Q: An isoleucine on one of the target's helices sits among aromatic side chains of the starting binder. The target is a helix-turn-helix transcriptional regulator from Ligilactobacillus saerimneri, and the binder is a nanobody, numbered sequentially.

Target: MNTWDDLLKNQTALTKEEVYIIDSLSSLVVQRIKRGITQAELAKQMGMSQSQLARLENLDYFPEITMLYKYTAGLAAQIENNKKI

Starting binder: QVQLQESGGGLVQAGGSLRLSCAASGRTSSIYISGWFRQAPGKEREFVAAIFWRTGRTYDADSVKGRFAISRDNAKNTVYLQMNSLKPEDTAVYYCAAEAPGSTTTNPYGFAYWGQGTQVTVSS

Modelled complex:
């Protein structure tokens, strides 16, 4: 029941900013998944390749916070495109 | 490659509980996110819950929040979906899914690996 909170606490090697970025990116990825938006569709909205987006979502590096804004904007754009159908 | 096998589905009365299991085999050390989806007849596949392997963070769909809980057992390479307070509307085939680095496929929702599904039927 409380295992997830215990795991979060045990990531004390990360700064609070890094934890915020990981949590924020994770929430955005879940929003993409919940809306049925593919990596390819979102990557196109973000002006990057699908492989670049996959590396971002896997945390192959810790992105700057401006990438979170770009991700959010890309999601909003794709959600709006899906409504035009 | 990663192979996923669901188990634990079945028939249960409304208000009851089930726990689904998803055993992963193969190159499981590369998995970074696992999730559960469901599909009722005539409907699109619906997100149910996800867990991020690095952080242990979990997310639940609004329709199941407070009733379902995703968890994992790293030693067994197994992800679970605890389903409580089941409703007839939860009747569906439940799929386990996982994603790993380097996947460039166009698989649904960006998940490269899927199980074959397990049926959950909730009677009133």
């Amino acid at each position: 029941m409380n295992t997830w909170d215990d795991l979060l606490k045990n990531q004390t090697a990360l700064t609070k900013e890094e934890v915020y970025i990981i949590d924020s990116l994770s929430s955005l990825v879940v929003q993409r998944i919940k809306r049925g938006i593919t990596q390819a569709e979102l990557a196109k909205q973000m002006g990057m390749s699908q492989s670049q987006l996959a590396r971002l979502e896997n945390l192959d590096y810790f992105p700057e916070i401006t990438m979170l804004y770009k991700y959010t904007a890309g999601l909003a754009a794709q959600i709006e495109n899906n409504k035009k159908i | 490659q990663v192979q996923l096998q669901e188990s634990g589905g079945g028939l249960v009365q409304a208000g009851g509980s089930l726990r689904l299991s998803c055993a992963a085999s193969g190159r499981t050390s590369s998995i970074y996110i696992s999730g559960w989806f469901r599909q009722a007849p005539g409907k699109e596949r619906e997100f149910v819950a996800a867990i991020f392997w690095r952080t242990g963070r979990t997310y639940d769909a609004d329709s199941v929040k407070g009733r379902f809980a995703i968890s994992r057992d790293n030693a067994k390479n197994t992800v679970y979906l605890q389903m409580n307070s089941l409703k007839p509307e939860d009747t569906a085939v439940y799929y386990c899914a996982a994603e790993a680095p380097g996947s460039t496929t166009t698989n649904p929702y960006g998940f490269a690996y899927w199980g074959q599904g397990t049926q959950v039927t909730v009677s009133s």

How does that isoleucine fit into the site?

A: It is target I33, met by binder F37, F47, Y109 and F111. Binder CDR2 lies along the same helix, while CDR1 and CDR3 reach target N58. All structures and binding outcomes here are computed, not measured.

Q: Consider Y59F in CDR2. The tyrosine hydrogen-bonds to the backbone of target D23 and S27 and rests against S26, S27 and V30. Does predicted binding rise, fall or hold?

A: It holds, so the start remains the incumbent. Phenylalanine loses the hydrogen bonds but keeps the packing, suggesting that the ring matters more than its hydroxyl.

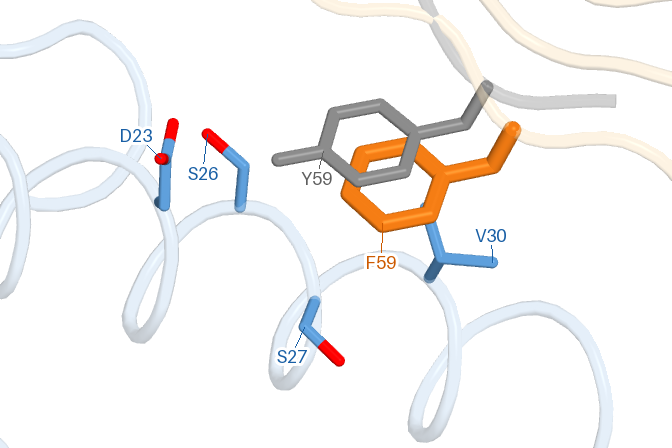
Y59F beside target D23, S26, S27 and V30, with the old side chain gray, the new one orange and the target blue. Here and below, any dashes link polar atoms that lie close in one sampled model; some don't hold up in repeat predictions, and the text doesn't count them.

Q: Binder F52 in CDR2 covers target S26, V29 and V30. Y109 in CDR3 touches target I33 and G36, its backbone bonding to R32. How should F52W with Y109F rank?

A: Below the incumbent in predicted binding. No reliable pose emerges. Tryptophan may crowd the helix, but the two changes cannot be separated.

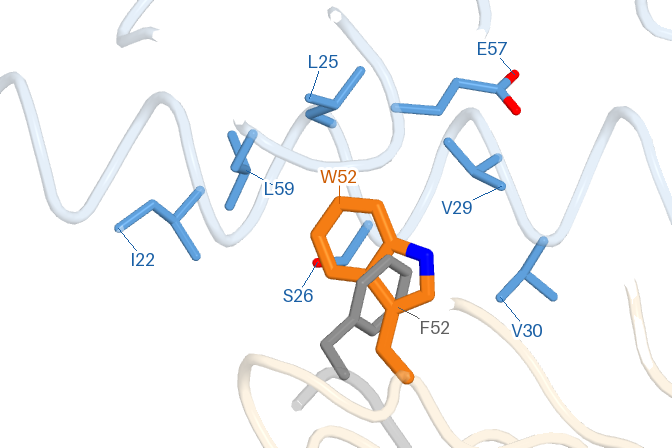
F52W near target S26, V29 and V30.

Q: In CDR3, P101 touches target N58, while G110 only grazes target R32 and Q39. Is a variant with P101V and G110P predicted to outperform the incumbent?

A: Yes, and both changes carry forward. V101 still meets N58. P110 makes a backbone hydrogen bond to R32 and nestles against target I33 and G36, while binder E99 gains contact with Q39. Proline may stiffen the loop usefully, though this variant isolates neither change.

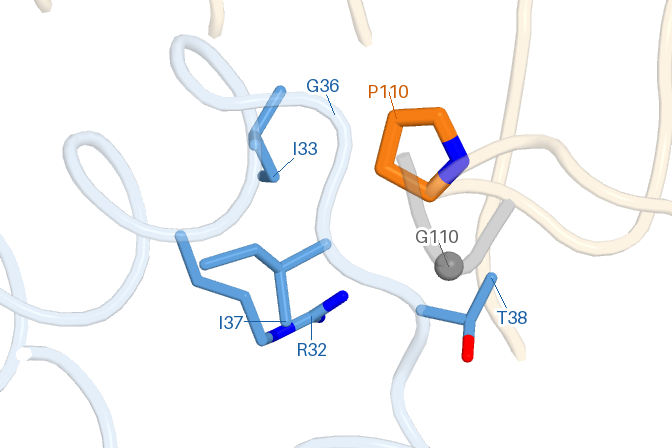
G110P near target R32, I33 and G36, with the old binder laid onto the new pose.

Q: Binder F52 lies on target S26, V29 and V30, and binder V101 on target N58. Verdict on F52Y with V101I?

A: Detrimental, by prediction. Y52 bonds to the backbone of target E57 but loses V30, while I101 keeps N58. The hydroxyl may pull the ring from its hydrophobic seat, although the larger isoleucine could also be responsible.

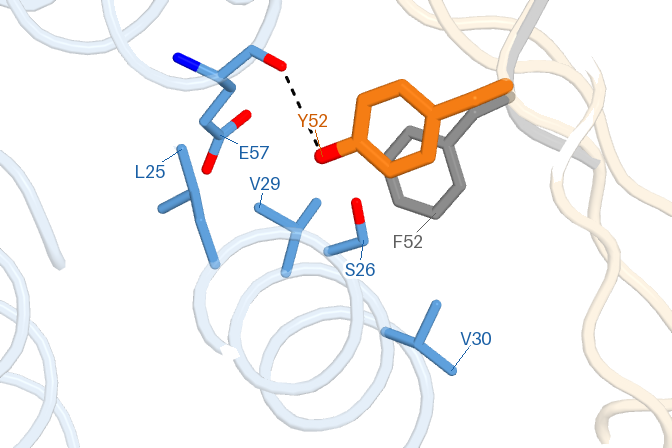
F52Y near target S26, V29, V30 and E57.

Q: Binder P110 bonds to target R32 through its backbone and touches I33 and G36. What is the predicted effect of P110N?

A: Negative. Asparagine trades those contacts for target T38. Binder F47 also loses target I33, and binder E99 loses Q39, so proline seems to help position more than itself.

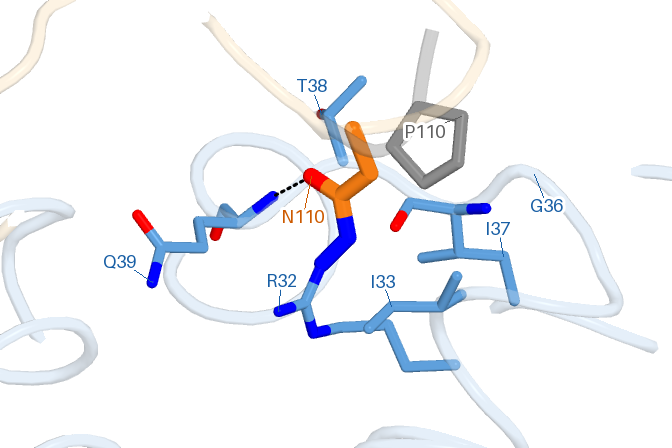
P110N near target R32, I33, G36 and T38.

Q: P110E puts an acid in place of that proline, beside target R32, I33 and G36. Can I order it without worrying about losing binding?

A: No, binding is predicted to drop. Glutamate finds no lasting partner, despite the nearby arginine, and the same F47 and E99 contacts disappear. Charge apparently cannot replace the ring's shape.

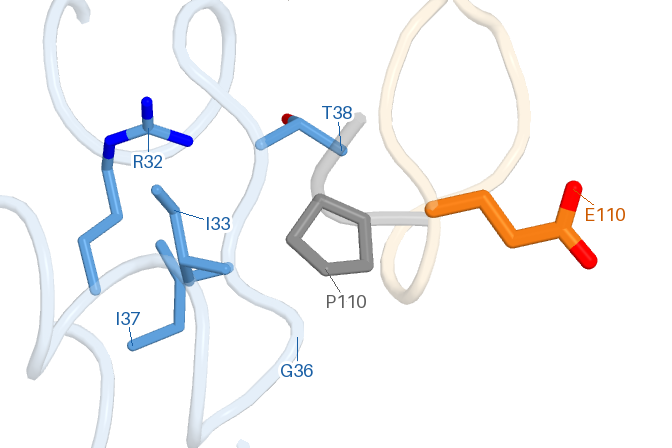
P110E near target R32, I33 and G36.

Q: Consider T105N in CDR3, where the incumbent's threonine only brushes target Q50. Does it raise, lower or preserve predicted binding?

A: It preserves it, and the incumbent stays. Asparagine is just as marginal at Q50, so this edge position probably contributes little.

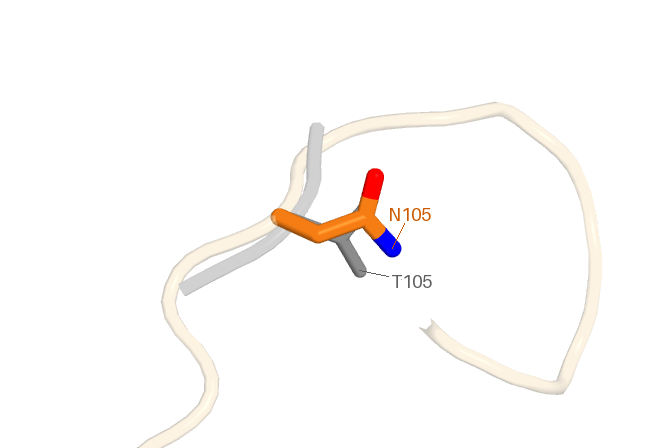
T105N, with no target residue close enough to be drawn.

Q: Binder R57 in CDR2 forms a salt bridge with target D23. Where should R57N rank?

A: Far below the incumbent in predicted binding. The model cannot place it with confidence. Asparagine is shorter and uncharged, so the lost salt bridge is the likely cause.

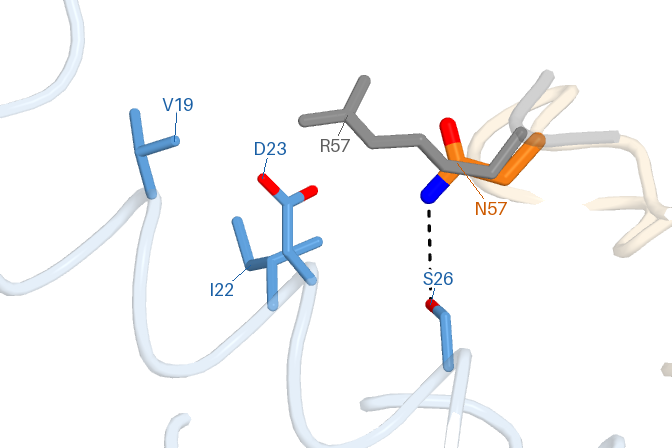
R57N near target V19, I22, D23 and S26.

Q: Is it fair to expect R57K, replacing that same partner of target D23, to outperform the incumbent?

A: No, predicted binding is on par, and arginine stays. Lysine keeps the salt bridge and leans against target D23 and S26. Taken with R57N, this points to a need for a long, positive side chain.

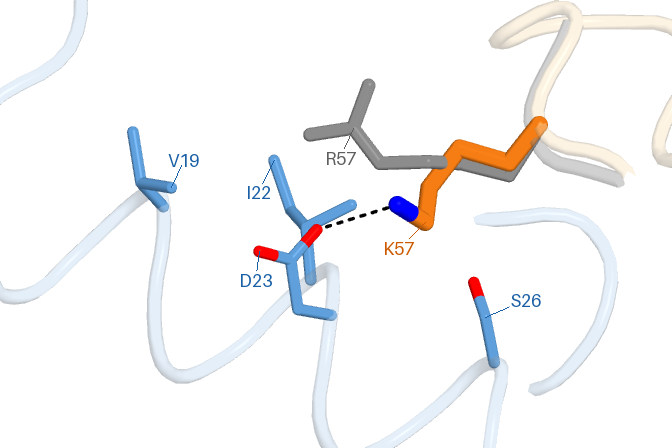
R57K near target D23 and S26.

Q: Binder Y32 in CDR1 now hydrogen-bonds to target Q39 and E57 and lies against E57 and N58. T55 in CDR2 touches target W4. Verdict on Y32Q with T55I?

A: Predicted to be detrimental. Q32 retains only N58, and binder P110 loses its bond to target R32. I55 spreads across target W4, I22 and L59. The lost tyrosine contacts may outweigh that extra packing, but neither change is tested alone.

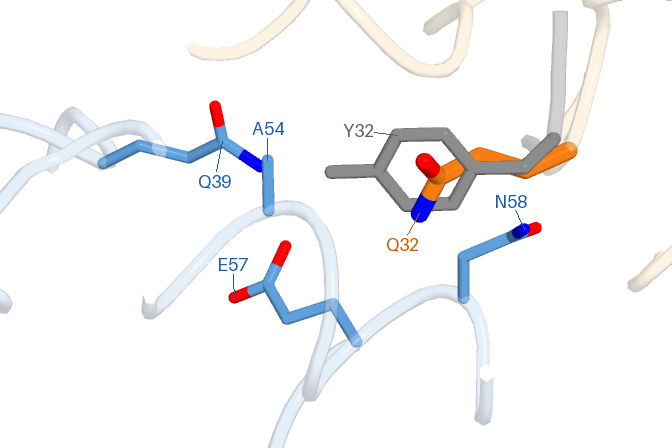
Y32Q near target Q39, E57 and N58.

Q: Binder Y32 engages target Q39, E57 and N58, and binder P110 engages target R32, I33 and G36. What is the predicted effect of Y32H with P110L?

A: Strongly negative. No dependable pose is found. Histidine lacks tyrosine's reach and leucine lacks proline's backbone constraint, so either or both could be responsible.

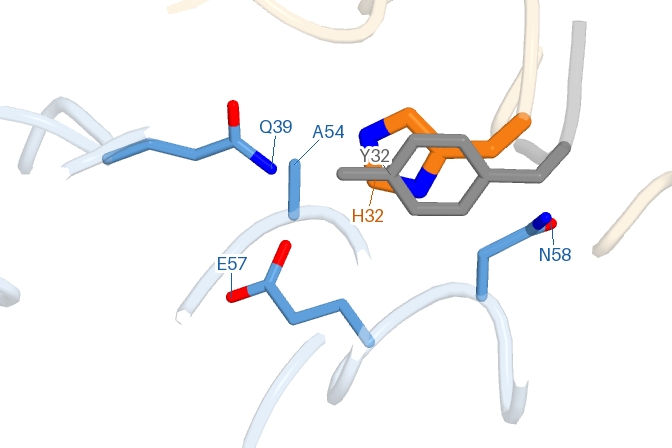
Y32H near target Q39, E57 and N58.

Q: Binder T55 rests on target W4, and P108 in CDR3 skims target G36 and T38. Can I safely order T55V with P108R?

A: No, predicted binding falls sharply. The pose is too uncertain for contacts to explain why. Valine removes a hydroxyl, while arginine adds charge and may loosen CDR3.

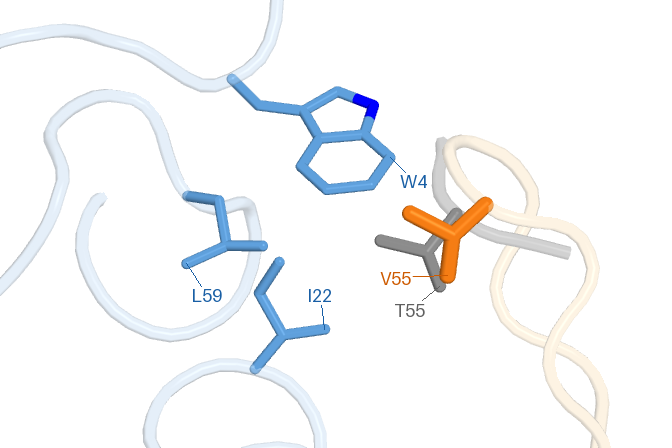
T55V near target W4, I22 and L59, with the variant laid onto the earlier design's pose.

Q: Binder R54 in CDR2 forms salt bridges with target D5 and D60 and bonds to the backbone of N58 and L59. It also lies against target W4, bonding to it through its own backbone. Does R54W raise, lower or preserve predicted binding?

A: It lowers it greatly. No convincing pose remains. A bulky, rigid indole plausibly fits this polar, acidic spot poorly.

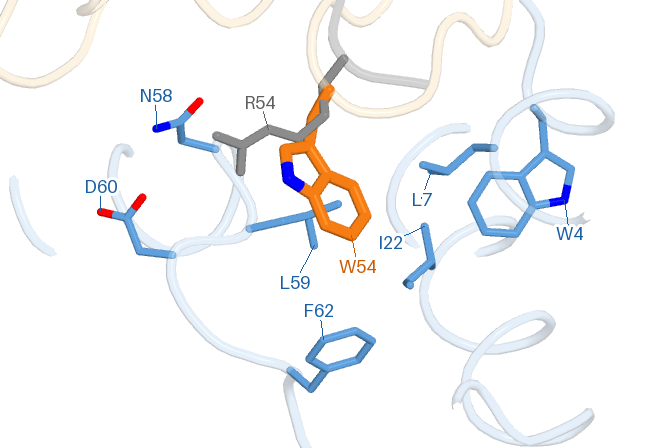
R54W near target W4, N58, L59 and D60.

Q: Binder F111 in CDR3 sits against target I33. How should F111L rank?

A: Far above the incumbent in predicted binding, so it carries forward. Leucine still meets I33, while binder Y32 gains packing on target A54 and binder R54 on target N58. The smaller hydrophobic side chain may let the binder settle closer.

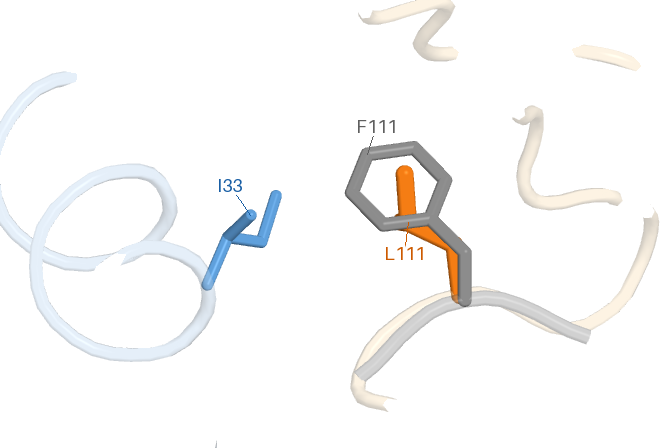
F111L beside target I33.

Q: Binder R54 engages target W4, D5, N58, L59 and D60, and E99 in CDR3 touches target Q39. Is R54N with E99D predicted to outperform the new incumbent?

A: No, it is on par, and neither change is kept. N54 retains only a bond to the N58 backbone, D99 scarcely reaches Q39, and binder Y32 loses target A54. The contacts don't explain the tie. Unless E99D compensates, the salt bridges are dispensable, and tryptophan's trouble here is more likely its bulk.

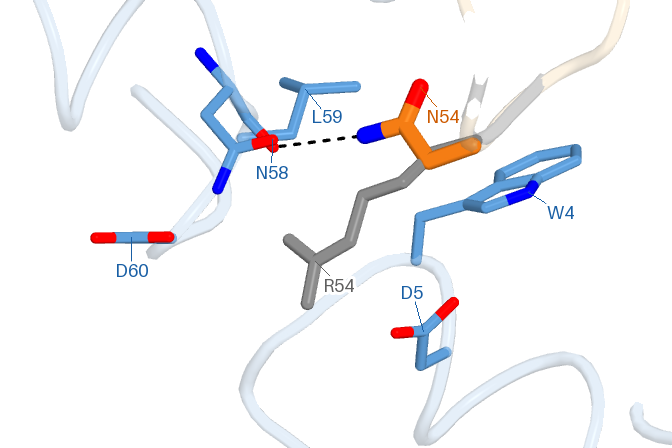
R54N near target W4, D5, N58, L59 and D60.

Q: Binder Y32 engages target Q39, A54, E57 and N58, while binder P108 grazes target G36 and T38. Verdict on Y32L with P108L?

A: Severely detrimental, by prediction. The pose shifts, leaving L32 with only N58 and L108 hardly touching T38. Binder F47 loses target I33, and binder R54 stops packing against N58. Lost tyrosine hydrogen bonds or a looser CDR3 could each account for it.

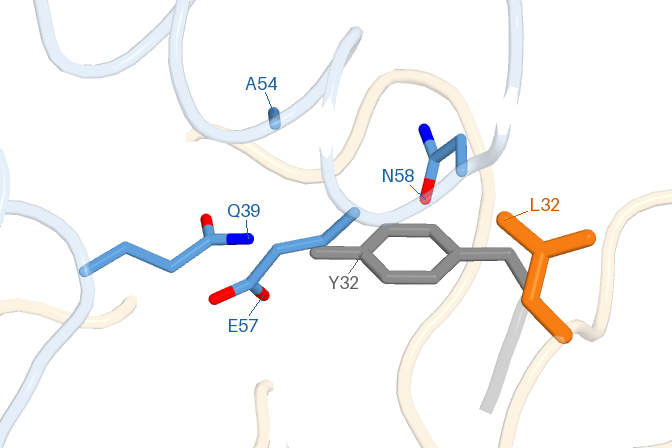
Y32L near target Q39, A54, E57 and N58.

Q: Binder P110 still meets target R32, I33 and G36. What is the predicted effect of P110T?

A: Strongly negative. Threonine keeps the backbone bond and the packing, so contacts don't explain the drop. Proline's restriction of the backbone may be what counts, which fits every replacement tried here.

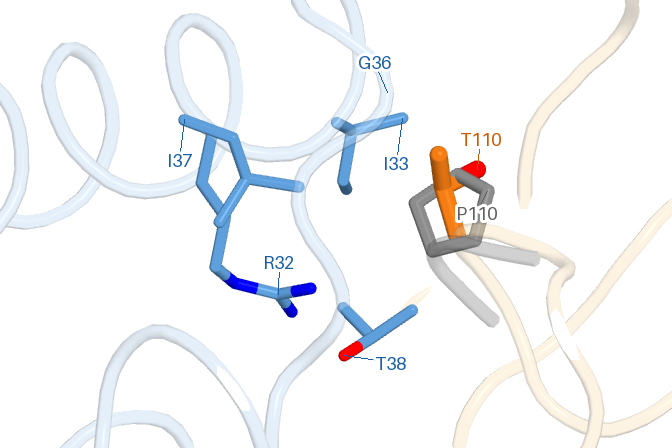
P110T near target R32, I33 and G36.

Q: Which design is best overall?

A: The one carrying P101V, G110P and F111L. It is predicted to bind far better than the start, with a confidently modelled interface.

Final binder: QVQLQESGGGLVQAGGSLRLSCAASGRTSSIYISGWFRQAPGKEREFVAAIFWRTGRTYDADSVKGRFAISRDNAKNTVYLQMNSLKPEDTAVYYCAAEAVGSTTTNPYPLAYWGQGTQVTVSS

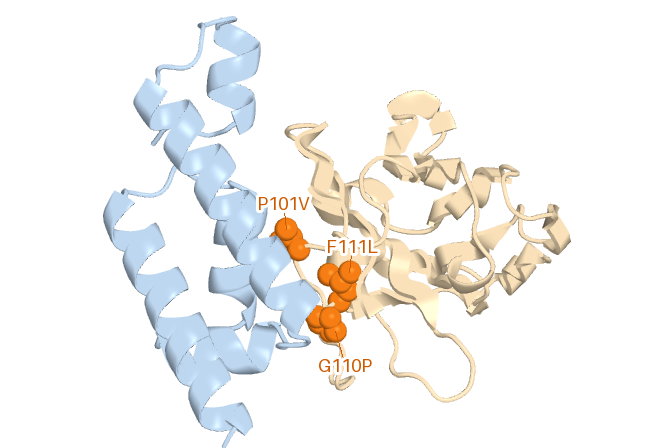
The final complex, with the target pale blue, the binder pale orange and side chains that differ from the start as orange spheres.

Q: What does this target want from a binder?

A: The predictions favor hydrophobic cover for target V29, V30 and I33. Binder I33, F37, F47 and F52 contribute, along with a ring at 59 and leucine rather than phenylalanine at 111. They also favor proline at binder 110, beside target R32 and G36, and arginine or lysine at binder 57, facing target D23. Binder Y32, spanning target Q39, E57 and N58, looks worth keeping, as do F52, T55 and P108, though all are changed only in pairs.

Binder 105 and the hydroxyl at 59 appear to matter little, and 54 accepts asparagine alongside E99D. The predictions argue against tryptophan at 54, a short neutral residue at 57, and giving up the proline at 110.